Nanobody variants against the regulator SinR

The nanobody covered a largely hydrophobic patch on the bacterial HTH-type transcriptional regulator SinR, where helices presented leucines, a valine and a proline beside a glutamate and several polar loop residues. The structures were computed, and every effect on binding described here came from calculation rather than experiment.

Target sequence: MVRKSSDSLRTVLAENIKTFRREKGFSQEELAERCGLHRTYIGSVERHERNVTLSTLEVLASTLGVTVPELLTERESPSNNEQMGKLE

Starting nanobody: QLQLVESGGGLVQAGGSMRLSCAASGSFDDYVDGWHRQAPGKQRELVAAIGESFTYYDDSVKGRFTISRDNTKNTVYLQMNSLKVEDTAVYYCARIVFDSIGIYTYWGQGTQVTVSS

Modelled complex:
Amino acid sequence: MVRKSSDSLRTVLAENIKTFRREKGFSQEELAERCGLHRTYIGSVERHERNVTLSTLEVLASTLGVTVPELLTERESPSNNEQMGKLE
Amino acid sequence: QLQLVESGGGLVQAGGSMRLSCAASGSFDDYVDGWHRQAPGKQRELVAAIGESFTYYDDSVKGRFTISRDNTKNTVYLQMNSLKVEDTAVYYCARIVFDSIGIYTYWGQGTQVTVSS
């Protein structure tokens, strides 16, 4: 049985990349350069317009100094603590 | 389609060892495998994960658990040593598949691990 969850994971990934990139002080262009990616690639990922490969995800994690699971795990957002509800 | 079938769970004494297996059906180029667990009254948590060039372990299991996989058998393993009562949980195999269409998470049915003192 195939389970589709792509939009949710894509959203989680995009938000995490943006968060960790900003913590490092990287522009989208600078992150792309450090990862050997096209200058617009990071923007597309952050706008939920592009899926990453696993190999690219591993490079992103290494460049941002985080683990792959951290990129794929939804984070609590202190600045956006809107009604998320208990997701169960 | 993709099915994940766990095996190897059961009852074990504290200090003992157990190996979980998760056989996957289907062929995929780009995926991350993981083991999660859910203890009674707790939320499901990631225990270990393995990709092409990384492994990950939760701090509570580092040094005691080892995740591995055999690509020729399309099987992922969790070797659990020095087991504690706190490791008692239902253990779930999961695979995240990356392809051009999307990113998909597949779950197994779970296998009970019970550690007695």

Numbering runs sequentially along each chain, not by an antibody scheme. Each step made its swaps in the template, the best design up to that point, and was compared with it. Swaps always came in groups, so no outcome could be assigned to one alone.

Step 1. D30H replaced the binder's CDR1 aspartate, which lay against target Leu54 and hydrogen-bonded to its backbone, while Y56I replaced a CDR2 tyrosine resting on target Pro69. The variant was a far poorer predicted binder. It could not be placed reliably on the target, perhaps because two separate footholds had been disturbed at once.

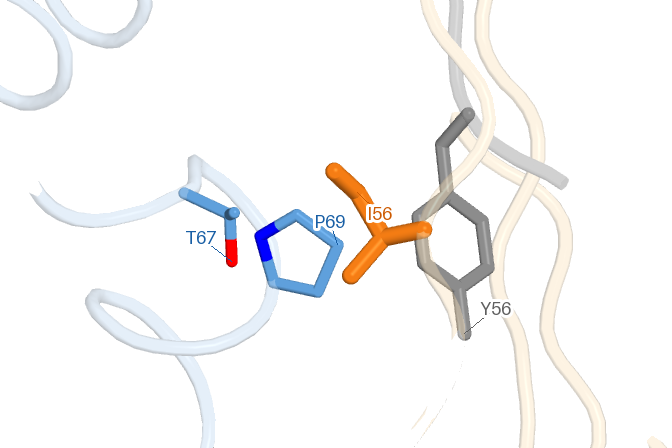
Y56I near target Thr67 and Pro69, with the old side chain gray, the new one orange and target residues blue. Only one of the repeated predictions is pictured each time, with dashes for its possible hydrogen bonds; the text counts only contacts that most of the models share.

Step 2. Y104N and T105Q changed CDR3, where Tyr104 had leaned on target Lys4 and Thr105 had grazed target Arg3 and Leu9. This gave a better predicted binder, which became the template. Both new residues made only faint contact. Binder Ile96 settled against target Leu9, while a hydrogen bond to target Asn51 and packing on Val2 disappeared. The contacts did not clearly explain the gain.

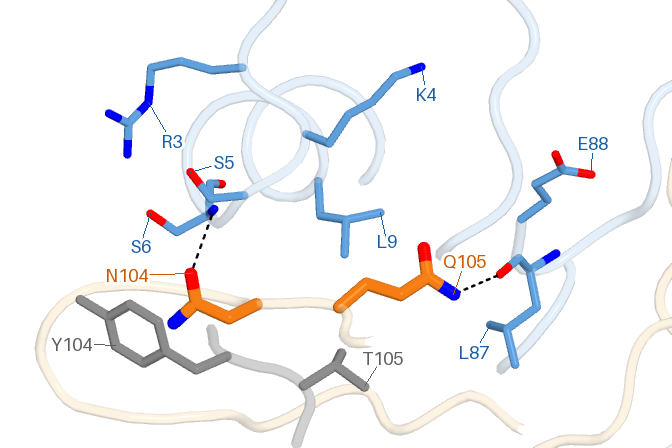
Y104N and T105Q beside target Arg3, Lys4, Ser5, Ser6 and Leu9.

Step 3. I103S and Q105H replaced a CDR3 isoleucine packed against target Leu9 and a glutamine that brushed the same leucine. The result was a much poorer predicted binder, with no dependable pose. Serine probably offered too little nonpolar surface to cover the leucine, though the histidine may also have contributed.

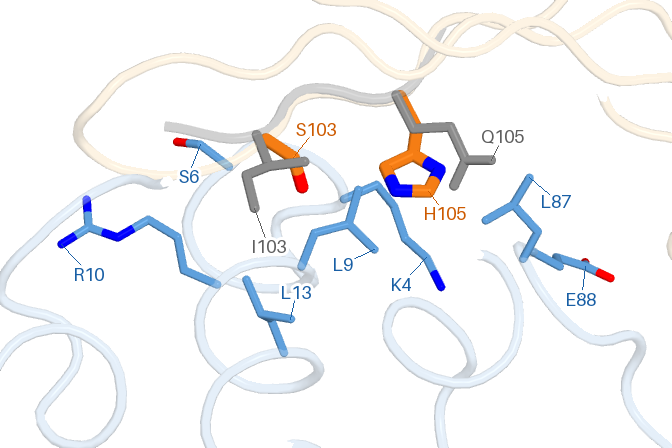
I103S and Q105H laid onto the template's pose, near target Lys4, Ser6, Leu9 and Leu13.

Step 4. D30E, E52M and I101E touched all three CDRs. Binder Asp30 had bonded to the backbone of target Leu54, binder Glu52 had lain on that leucine close to target Glu58, and binder Ile101 had skimmed target Arg10 and Asn51. A better predicted binder emerged, and all three swaps were carried forward. Glu30 bonded to the backbones of both target Leu54 and Ser55 and met Thr53. Met52 kept the packing and a backbone hydrogen bond to target Glu58, while Glu101 stayed peripheral. Longer reach at position 30 and relief of charge repulsion at 52 were plausible reasons.

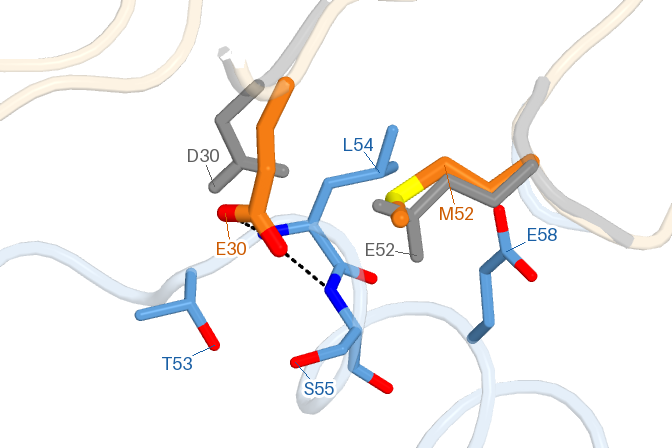
D30E and E52M with target Thr53, Leu54, Ser55 and Glu58.

Step 5. E30H exchanged the glutamate bonded to target Leu54 and Ser55, and Q105Y a glutamine lightly touching target Arg3, Lys4 and Leu9. Together they made a far poorer predicted binder. Tyr105 gained a backbone bond to target Lys4 and packed against Leu9 and Leu72, but His30 made neither hydrogen bond, and binder Phe54 and Tyr56 left target Pro69. The additions apparently could not offset those losses.

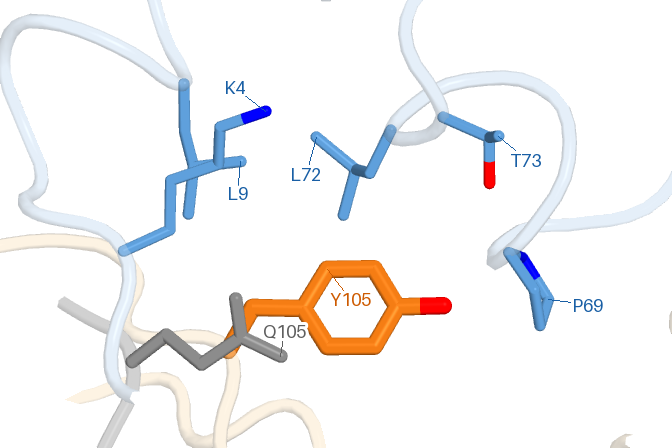
Q105Y among target Lys4, Leu9, Pro69, Leu72 and Thr73.

Step 6. Y56Q and N104G replaced the tyrosine on target Pro69 and an asparagine that now bonded to the backbone of target Ser6. The variant was a much poorer predicted binder. Its pose shifted, with Gln56 on target Thr67, Gly104 hardly engaged, and binder Glu30 stripped of both backbone bonds. Other binder residues reached the proline, so the old side chains may have mattered for holding the orientation.

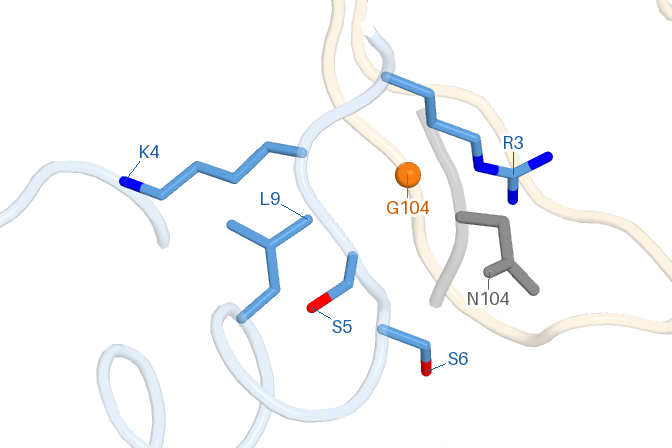
N104G beside target Arg3, Lys4, Ser5, Ser6 and Leu9.

Step 7. Y31L and Q105Y altered two lightly engaged binder residues, Tyr31 near target Leu54 and Gln105 near target Arg3, Lys4 and Leu9. The pair produced a far poorer predicted binder. Leu31 remained marginal and Tyr105 lay against target Leu9, which left the drop unexplained.

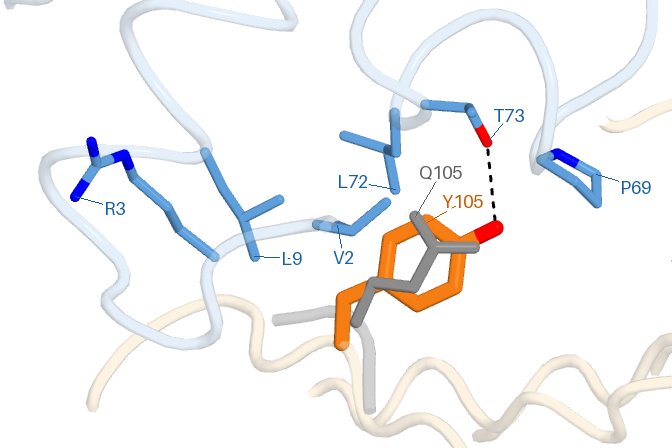
Q105Y near target Val2, Arg3, Leu9 and Leu72, with the old binder laid onto the new pose.

Step 8. E30Q neutralized the glutamate bonded to target Leu54 and Ser55, and I96Y enlarged a CDR3 residue at the fringe of target Leu9 and Leu72. This was a poorer predicted binder. Gln30 kept both backbone bonds but no longer packed against target Thr53, and Tyr96 only grazed target Leu9. An amide may have been a weaker hydrogen-bond acceptor than the carboxylate, or the tyrosine an awkward fit.

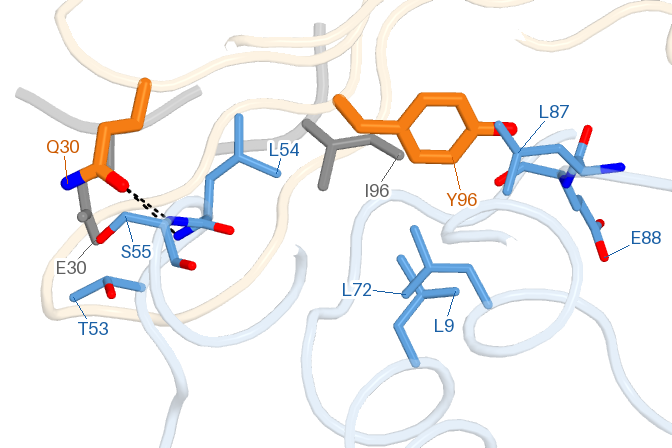
E30Q and I96Y with target Leu9, Thr53, Leu54, Ser55 and Leu72.

Step 9. Y31V, F98S and I103N came together. Binder Tyr31 had brushed target Leu54, Phe98 had covered target Val52, Leu54 and Leu57, and Ile103 had rested on target Leu9. The combination was a poorer predicted binder. Val31 and Ser98 scarcely reached target Leu54, while Asn103 bonded to the backbone of target Val52. That polar contact probably did not repay the lost hydrophobic packing.

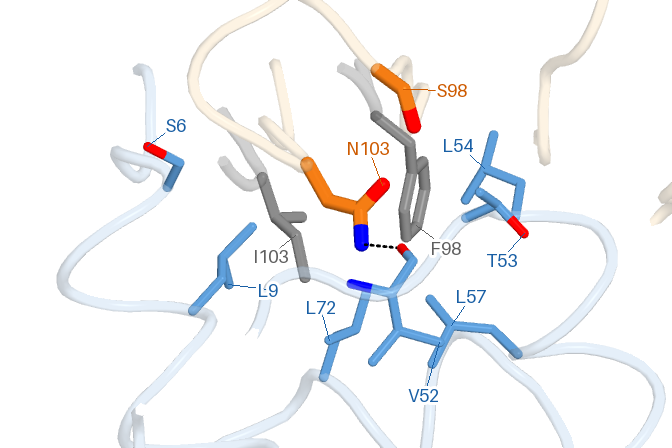
I103N and F98S facing target Leu9, Val52, Leu54 and Leu57.

Step 10. E30F and Q105W put aromatic rings in place of the glutamate at target Thr53, Leu54 and Ser55 and the glutamine near target Arg3, Lys4 and Leu9. A far poorer predicted binder resulted, and its position on the target was uncertain. Phenylalanine could not supply the glutamate's hydrogen bonds, and the tryptophan's bulk may have added to the cost.

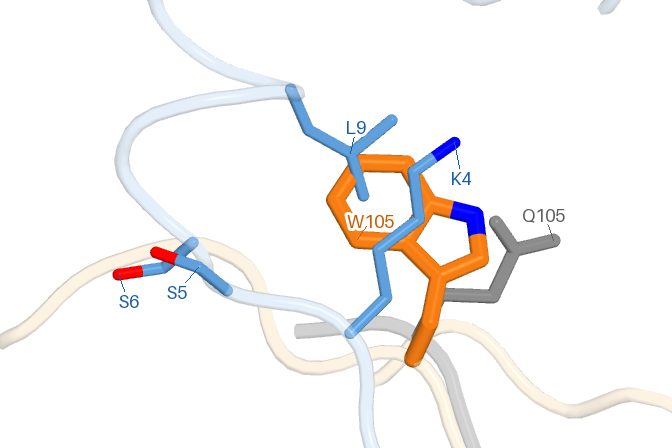
Q105W laid onto the template's pose, beside target Lys4, Ser5, Ser6 and Leu9.

Step 11. I96V and D99T changed CDR3 residues with only glancing contacts, Ile96 to target Leu9 and Leu72 and Asp99 to target Asn51. The variant was a better predicted binder and took over as the template. Val96 and Thr99 stayed just as peripheral, but binder Met52 gained packing on target Ser55, and binder Ile103 on target Asn51. The benefit may have been indirect, through the seating of the loops.

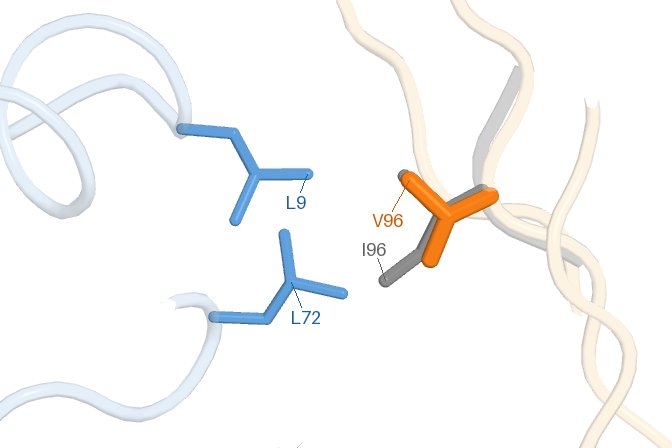
I96V near target Leu9 and Leu72.

Step 12. I103F replaced the isoleucine nestled against target Leu9, Leu13 and Asn51, and Q105M the glutamine skimming target Val2 and Leu9. They yielded a much poorer predicted binder. Phe103 additionally reached target Val52 and Leu72, and Met105 formed a backbone bond with target Lys4, yet binder Glu30 lost its hydrogen bonds. Extra bulk in CDR3 may have pulled CDR1 out of position.

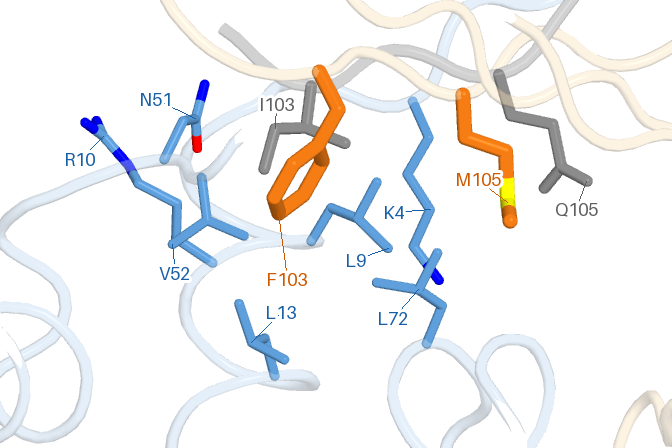
I103F and Q105M among target Lys4, Leu9, Leu13, Asn51, Val52 and Leu72.

Step 13. Y31L, at the edge of target Leu54, was paired with F54W, where the binder's phenylalanine had lain across target Glu58, Val68 and Pro69. The outcome was a poorer predicted binder. Leu31 still made little contact. Trp54 hydrogen-bonded to target Glu58, but the backbones of binder Met52 and Ser53 let go of that glutamate, suggesting that the larger ring disturbed the fit of CDR2.

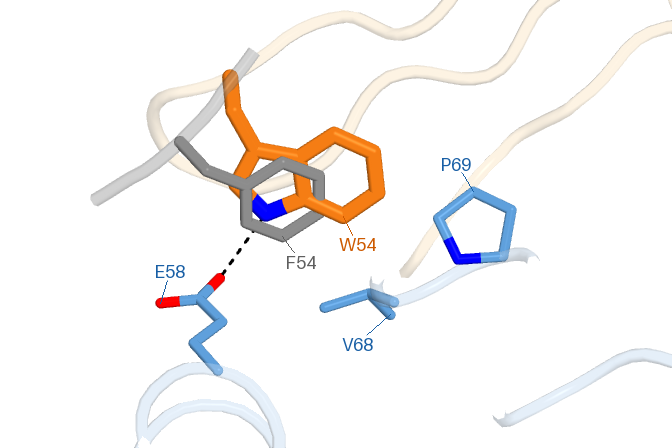
F54W against target Glu58, Val68 and Pro69.

Step 14. M52Y and I103L replaced the methionine on target Leu54 and Ser55 and the isoleucine on target Leu9, Leu13 and Asn51. This variant was a far poorer predicted binder. Tyr52 preserved the methionine's contacts, but Leu103 retained only target Leu9, and binder Glu30 lost its bonds to target Ser55. Isoleucine's branching may have suited this surface better than leucine's.

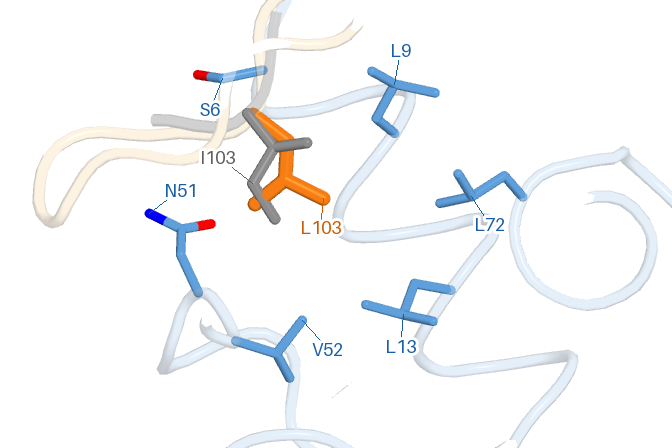
I103L near target Leu9, Leu13, Asn51 and Val52.

Step 15. G51R and M52S changed adjacent CDR2 residues, a glycine just touching target Glu58 and the methionine whose backbone bonded to it. The result was a much poorer predicted binder. Arg51 lay on target Leu54 without forming a salt bridge, and Ser52 had no stable contact. Binder Ser53 also lost its backbone bond to the glutamate, so the loop's shape may have depended on the residues replaced.

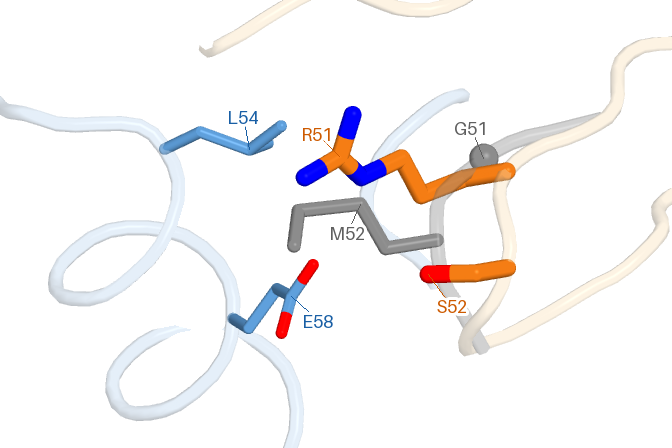
M52S and G51R near target Leu54 and Glu58, with the old binder laid onto the new pose.

Step 16. Y31W enlarged the tyrosine bordering target Leu54, and F98L removed the ring covering target Leu54 and Leu57. The two made a far poorer predicted binder. Trp31 remained marginal, and Leu98 met target Val52 and Leu54 but not Leu57. Binder Glu30 lost its bonds to target Ser55, suggesting that the effects spread beyond the swapped residues.

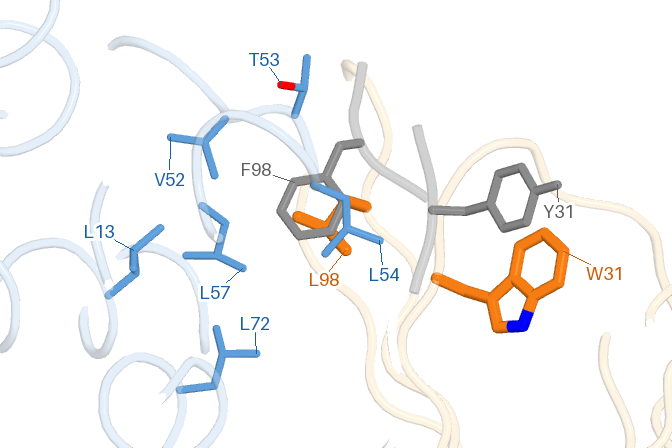
F98L and Y31W with target Val52, Thr53, Leu54 and Leu57.

The best design in the series came from step 11 and carried D30E, E52M, I96V, D99T, I101E, Y104N and T105Q. It was a far better predicted binder than the start, with a confidently modelled interface.

Final nanobody: QLQLVESGGGLVQAGGSMRLSCAASGSFDEYVDGWHRQAPGKQRELVAAIGMSFTYYDDSVKGRFTISRDNTKNTVYLQMNSLKVEDTAVYYCARVVFTSEGINQYWGQGTQVTVSS

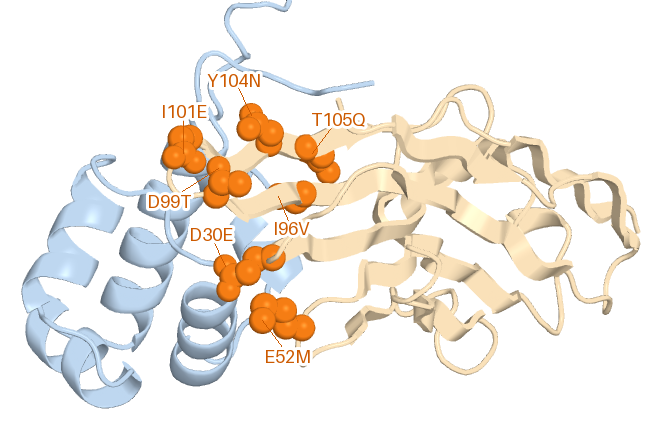
The final complex, with SinR pale blue, the nanobody pale orange and side chains that differ from the start as orange spheres.

The predictions favored a binder that covered the hydrophobic patch and secured it with hydrogen bonds. At binder position 30 they favored glutamate, bonded to target Leu54 and Ser55. In CDR2 they favored Gly51, an uncharged Met52 and Ser53, with the backbones of the last two holding target Glu58, and the rings of Phe54 and Tyr56 over target Pro69. In CDR3 they favored Phe98 on target Leu54 and Leu57, and Ile103 on target Leu9, Leu13 and Asn51.

With the caution that no swap was tested alone, the predictions went against rings at binder position 30, an acid at 52, aromatics or methionine at 105, smaller residues at 98, and every replacement tried at 31, 54, 56 and 103. Added contacts did not improve predicted binding when they came at the expense of the hydrogen bonds to target Leu54, Ser55 or Glu58.